Engineer: The target is an inner membrane protein from Gammaproteobacteria: MKLKNYVGDLNGGSLLIAETRIIASVQLEKLSEEQWKQRIVKDNILQKKSAQTSLRFANVIRKRLKAMGDIYTQALLDVSDRAYVQLLLAGFIVQSPIIADFMREWLAEAKRTYKPAISAHAWGDFIQDRSRVFPVLADYSEATQKKMGSNVIKALVDAGYLNSSRQRQLQVVYLLPEVIATLRQINKQELIAVMECTQ

The starting nanobody is: QVQLVESGGGLVQAGGSLRLSCAASGSLYGVVVVGWYRQAPGKERELVAAIYRYSSRTYYADSVKGRFTISRDNAKNTVYLQMNSLKPEDTAVYYCAAGGSKRNLDYWGQGTQVTVSS

Here is the predicted structure of the unmutated complex.
């Protein structure tokens, strides 16, 4: 797996909970690039302060939605808020597969060994460990590694795996039936074990 | 905080038509779906029709397909339900509701009565 595909996009934002449903509703219309830019920039449907910020968020989300497909995108508009956030995490993992390894090796391991929390240094330690397989990971600046970690930790807090970014206390997560059904329908059922931390 | 106000209900003979309006005010950020629910006496509330705020996508319950049309006027923040070929079974209180998905509608209007006489 190429490094760019493994890391994906950890800096473009976390789950983007408020923004993703807005973009999902537009994505299903199959707009031209000109129509897309009209909705994001002129109509400012994400209500951001600048066109640059609007386009950055919209394009990150667009890529996630394209990778997961139309069945997933429609499900985001049909499910409960709790299922929505779980599906957003699934899409984030597909965009950035490195998150799955962090979940397997830090969250699931902490759960299996009955640790109450993960440390403040967990992401940094994970990146250092992972650089044995992908040496170029060590080339990210300390600031970039911290930003990546902040986005991943925020996603895990929002999805209910951690109680807060500061305390990082582990919480049990079971995927909702409608999330499991969607993942199976799009042939991403391998994510179920990862997201329930059962490895 | 979103406020929804329905209007346009009333008494109509079978086969007739009514047009319901739902005017929205307040901050609509995060509202992606606006829909109409109805509740007849002794029955559960059911989703009748829904429209997506940022697209042309719509949903209709099977019982109203071909007879009801949902539409919106974004300039007025208003959603409409055109109800044609009305039947006595359509008699209910109709509620406007809004939220992030069809299954999570956080904001509800007070409802408007629609009565269809035979």

Analyst: All structures and binding outcomes here are computed predictions, not measurements.

Engineer: What does Gly100→Tyr do in the binder's CDR3? The glycine backbone hydrogen-bonds to target Arg21.

Analyst: It is predicted to be deleterious, so the starting design remains the baseline. No reliable pose emerges, but the loop may need glycine's small size or backbone freedom here.

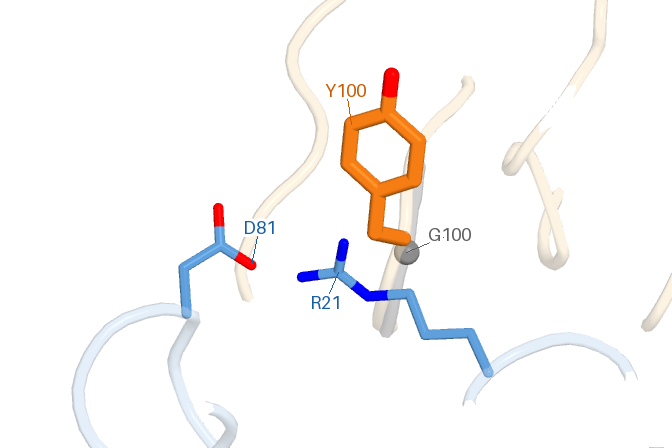
Gly100→Tyr beside target Arg21 and Asp81, with the old side chain gray, the new one orange and target residues blue. Throughout, dashed lines are the polar contacts of just the one model drawn; some don't hold up in repeat predictions, and the text doesn't count them.

Engineer: What about Ser56→Asn with Lys102→Gly? The serine backbone in CDR2 hydrogen-bonds to target Glu29, and the CDR3 lysine forms a salt bridge with target Asp78.

Analyst: The pair is predicted to be strongly deleterious and is dropped. The binder's placement is uncertain. Glycine cannot form the salt bridge, a plausible cost, though either replacement could be responsible.

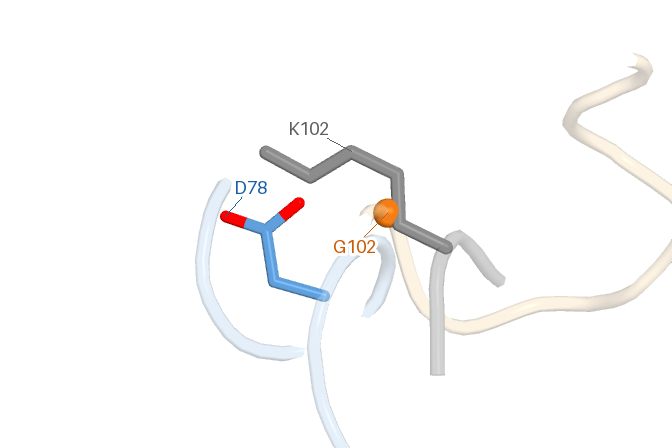
Lys102→Gly beside target Asp78.

Engineer: And Gly100→Ser with Ser101→Asp? Gly100 bonds to target Arg21, while Ser101 rests against target Leu77 and Asp78 and hydrogen-bonds to the Val79 backbone.

Analyst: This design is predicted to be strongly deleterious, and the baseline stands. It has no dependable pose. Aspartate might be repelled by target Asp78, but losing the glycine could matter too.

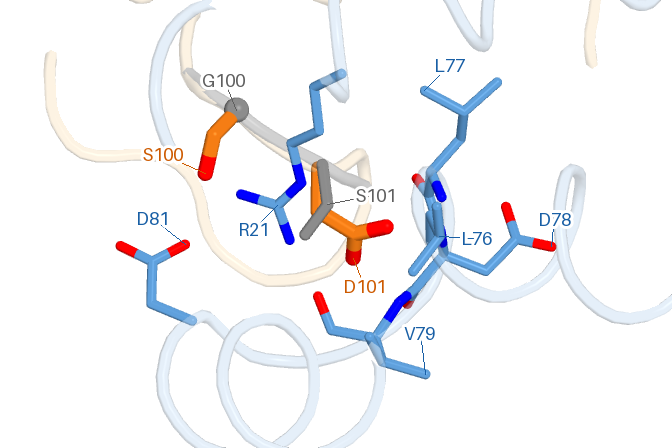
Gly100→Ser and Ser101→Asp laid onto the earlier design's pose, near target Arg21, Leu77, Asp78 and Val79.

Engineer: How do Ser55→Arg and Arg103→Lys fare? Ser55 in CDR2 touches target Glu29. Arg103 in CDR3 lies against target Asp78 and Val79 and forms a salt bridge with Glu178.

Analyst: Together they are predicted to be strongly deleterious, so the design is set aside. Without a trustworthy pose, contacts cannot explain it. Lysine preserves the charge, making the bulky arginine at 55 a suspect, though an unproven one.

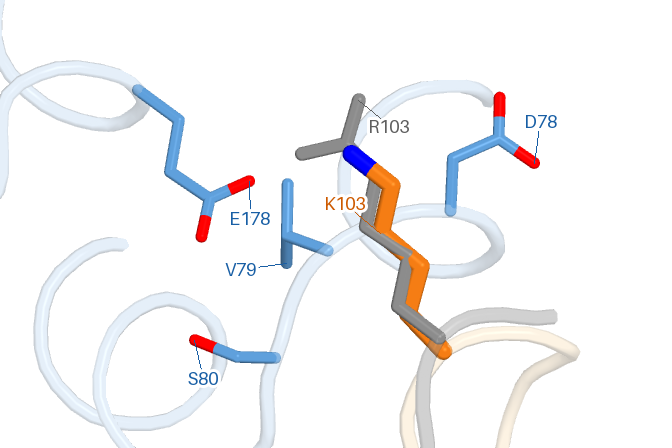
Arg103→Lys with target Asp78, Val79 and Glu178.

Engineer: What about Ser101→Glu alone, replacing the serine that meets target Leu77, Asp78 and Val79?

Analyst: That is predicted to be strongly deleterious and is not kept. Its contacts are unresolved, but a longer, negatively charged side chain probably fits poorly beside the target's acidic Asp78.

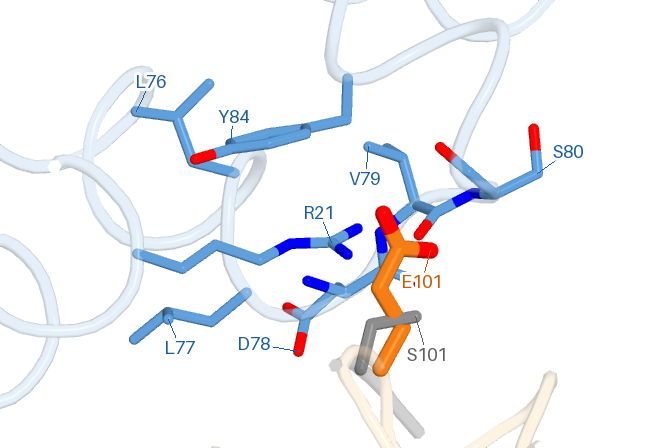
Ser101→Glu laid onto the earlier design's pose, near target Leu77, Asp78 and Val79.

Engineer: And Tyr29→Leu with Asn104→Ala? Tyr29 in CDR1 nestles among target Ala18, Ile22, Leu46 and Gln47, hydrogen-bonding to the Leu46 backbone. Asn104 in CDR3 touches and hydrogen-bonds to target Asp81.

Analyst: The combination is predicted to be deleterious, leaving the baseline unchanged. No clear pose results. Leucine lacks tyrosine's broad ring and hydroxyl, which may be the cost, although this design does not separate the replacements.

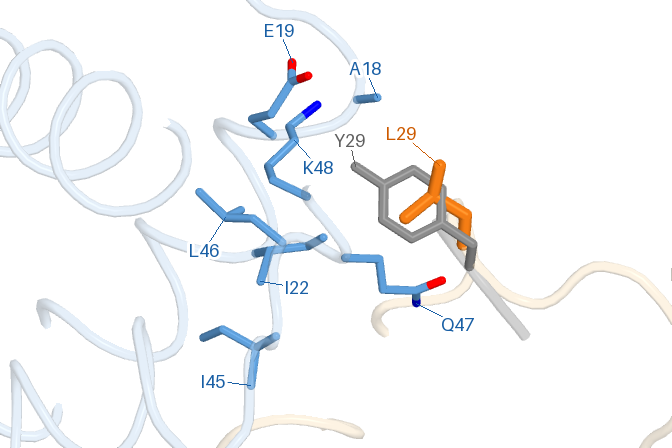
Tyr29→Leu among target Ala18, Ile22, Leu46 and Gln47.

Engineer: What happens with Lys102→Arg and Arg103→Lys? Lys102 pairs with target Asp78, while Arg103 pairs with target Glu178 and leans on Asp78 and Val79.

Analyst: The swap is predicted to be beneficial and becomes the baseline. Arg102 keeps the salt bridge, packs against target Asp78 and adds a backbone-to-backbone hydrogen bond with Leu77. Lys103 retains its predecessor's contacts. Elsewhere, binder Tyr52 gains a bond to target Gln74, and binder Asp106 no longer sits close to the like-charged target Asp81, though Tyr29 loses touch with target Ala18. The same charges seem to fit better in this order, with neither replacement earning the credit alone.

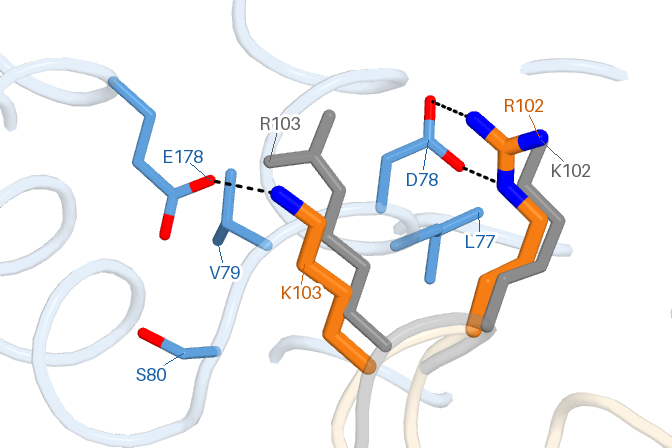
Lys102→Arg and Arg103→Lys with target Leu77, Asp78, Val79 and Glu178.

Engineer: And Ser101→Gly? In this baseline, the serine touches target Leu77 and Asp78 and hydrogen-bonds to Arg21 and the Val79 backbone.

Analyst: It is predicted to be beneficial and is carried forward. Glycine only grazes target Arg21 and Leu77, so its own contacts do not explain the gain. However, binder Asn104 now bonds to target Arg21, and the backbone of binder Tyr54 to target Ser25. Removing the side chain may let the loop settle, consistent with the poor showing of the larger, acidic residues.

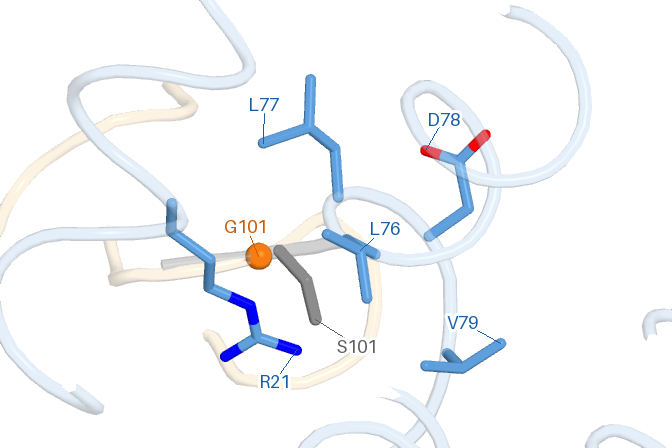
Ser101→Gly near target Arg21, Leu77, Asp78 and Val79.

Engineer: What about Asn104→Ala with Asp106→Asn? Asn104 hydrogen-bonds to target Arg21 and Asp81 and touches Ser80 and Asp81. Asp106, also in CDR3, has no steady contact.

Analyst: This pair is predicted to be beneficial, and both join the baseline. Ala104 only brushes the target, while Asn106 hydrogen-bonds to its Asp81. Binder Tyr29 and Lys103 gain bonds to the backbones of target Leu46 and Asp78, respectively, while Tyr54 loses target Ser25. A neutral amide plausibly suits Asp81 better than another acid, but the alanine may contribute too.

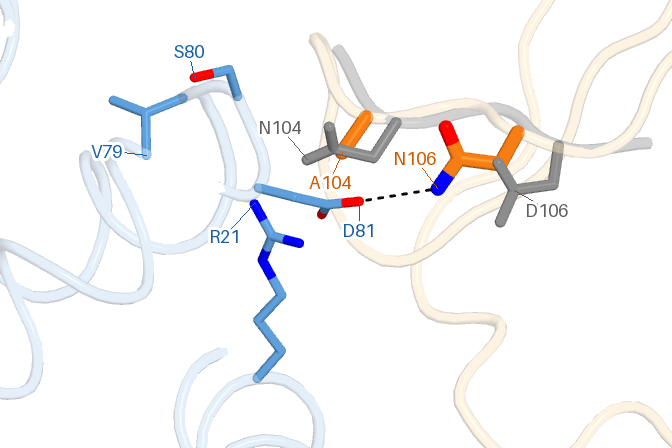
Asn104→Ala and Asp106→Asn near target Arg21, Ser80 and Asp81.

Engineer: How about Tyr52→Ile with Gly100→Gln? Tyr52 in CDR2 hydrogen-bonds to target Gln74 and Asp78 and rests on Leu77. Gly100 has its backbone bond to target Arg21.

Analyst: Predicted to be strongly deleterious, this design is discarded. Ile52 touches target Ser25 instead of tyrosine's partners. Gln100 keeps the backbone bond and presses against Arg21, but the bonds from binder Lys103 to target Asp78 and binder Asn106 to target Asp81 disappear. Either the missing tyrosine or a disturbed CDR3 could account for it.

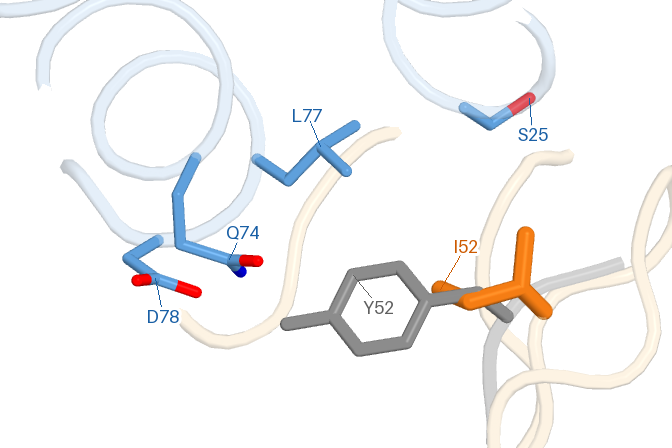
Tyr52→Ile with target Ser25, Gln74, Leu77 and Asp78.

Engineer: And Val32→Ile with Asn106→His? Val32 in CDR1 sits against target Arg21 and Ile22, and Asn106 bonds to target Asp81.

Analyst: The effect is predicted to be neutral, so the baseline stays. Both new residues keep the same partners, and binder Tyr54 regains contact with target Ser25. Each position appears to tolerate a somewhat larger residue that does the same job.

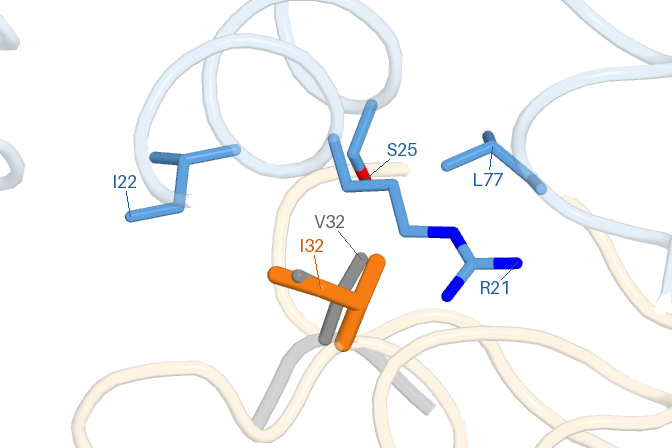
Val32→Ile beside target Arg21 and Ile22.

Engineer: What do Arg102→Tyr and Lys103→His do? The old residues form salt bridges with target Asp78 and Glu178, bond backbone-to-backbone with Leu77 and Asp78, and lie against Asp78 and Val79.

Analyst: They are predicted to be strongly deleterious together, and neither is kept. Hydrogen bonds to the target backbone survive, but both salt bridges and the packing vanish, as does binder Tyr52's bond to target Asp78. This acidic patch probably needs positive partners, which tyrosine and a mostly uncharged histidine do not supply.

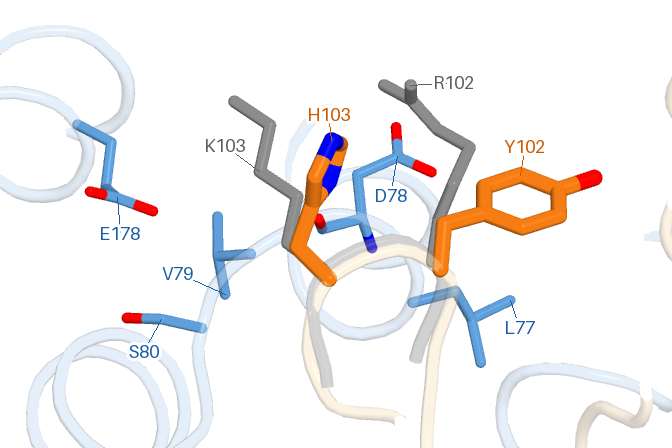
Arg102→Tyr and Lys103→His with target Leu77, Asp78, Val79 and Glu178.

Engineer: What about Gly100→Gln by itself, where the backbone bonds to target Arg21?

Analyst: Even alone it is predicted to be strongly deleterious, so glycine stays. Glutamine touches Arg21 without the backbone bond, and binder Lys103 and Asn106 again lose their bonds to target Asp78 and Asp81. A side chain here likely distorts CDR3. This replacement could also explain the earlier loss with Tyr52→Ile, whose own effect remains unknown.

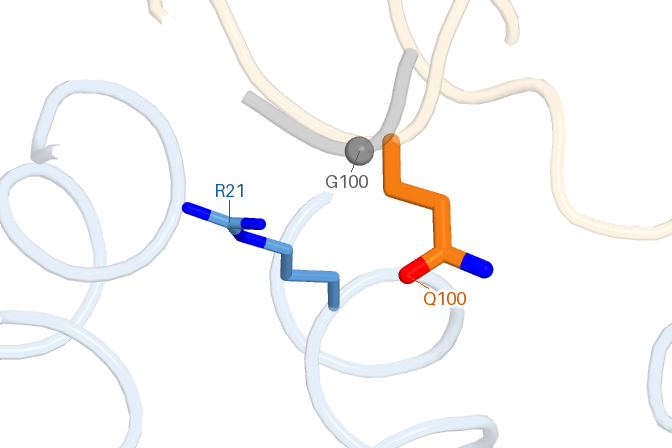
Gly100→Gln beside target Arg21.

Engineer: And Tyr54→Phe with Ala104→Tyr? Tyr54 in CDR2 contacts target Ile22, Val26 and Ile45, and its backbone bonds to Arg39. Ala104 skims target Arg21, Val79, Ser80 and Asp81.

Analyst: The design is predicted to be strongly deleterious and is left behind. Phe54 keeps its partners except Val26, and Tyr104 lies against Asp81. Binder Tyr29 also loses its hold on target Ile22 and Leu46. Bulk at 104 or the lost hydroxyl at 54 may shift the whole binder.

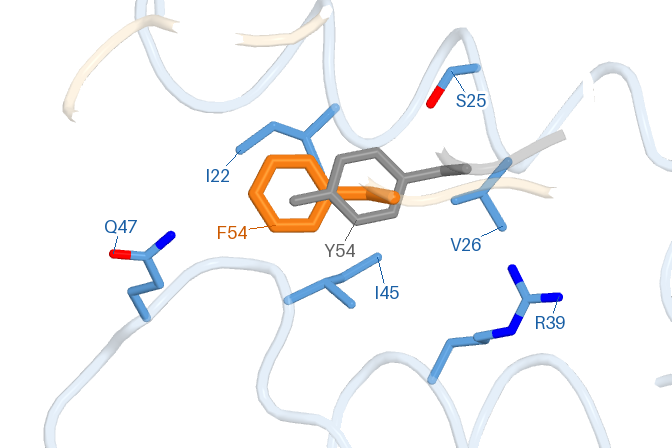
Tyr54→Phe among target Ile22, Val26, Arg39 and Ile45.

Engineer: What does Ser55→Asn do, where serine touches target Glu29?

Analyst: It is predicted to be neutral, and the baseline keeps serine. Asparagine still meets Glu29, and it touches target Ser25 and bonds to its backbone, while binder Tyr54 loses target Val26. The gain and loss may cancel.

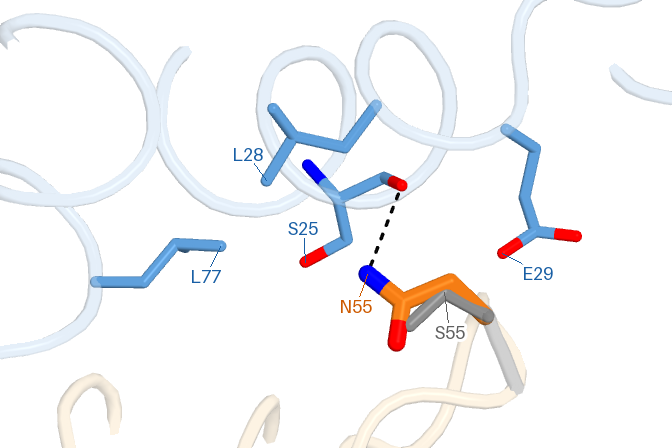
Ser55→Asn near target Ser25 and Glu29.

Engineer: Which design is best overall?

Analyst: The one carrying Ser101→Gly, Lys102→Arg, Arg103→Lys, Asn104→Ala and Asp106→Asn. Together these are predicted to be strongly beneficial relative to the start, with moderate confidence in the modelled interface. Its sequence is: QVQLVESGGGLVQAGGSLRLSCAASGSLYGVVVVGWYRQAPGKERELVAAIYRYSSRTYYADSVKGRFTISRDNAKNTVYLQMNSLKPEDTAVYYCAAGGGRKALNYWGQGTQVTVSS

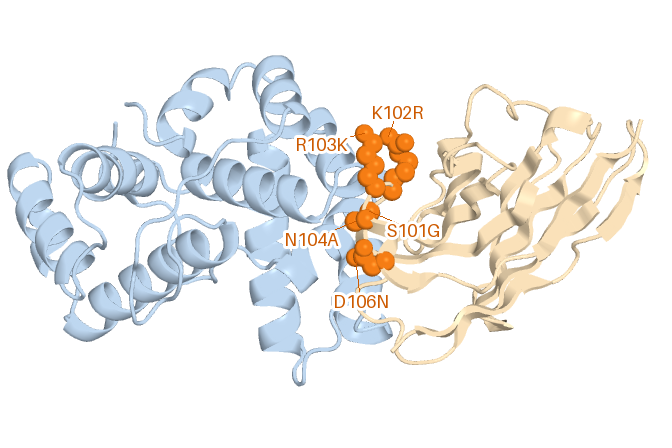
The final complex, with the target pale blue, the binder pale orange and side chains that differ from the start as orange spheres.

Engineer: So what does this target want from a binder?

Analyst: The predictions favor a CDR3 with glycines at 100 and 101, followed by positive residues: Arg102 for target Asp78 and Lys103 for target Glu178. They also favor a small residue at 104 together with an uncharged hydrogen-bonding one at 106, facing target Asp81.

Binder Tyr29, Tyr54 and a branched hydrophobic residue at 32 cover the surface around target Ile22, while binder Tyr52 bonds to target Gln74 and Asp78. Binder Ser56 and Arg57 add bonds to target Glu29 and Gln74, and position 55 accepts serine or asparagine. The tyrosines look worth keeping, though none is replaced alone.

The predictions argue against a side chain at 100, an acid at 101 and, on the evidence of paired replacements, removing the positive charges at 102 and 103.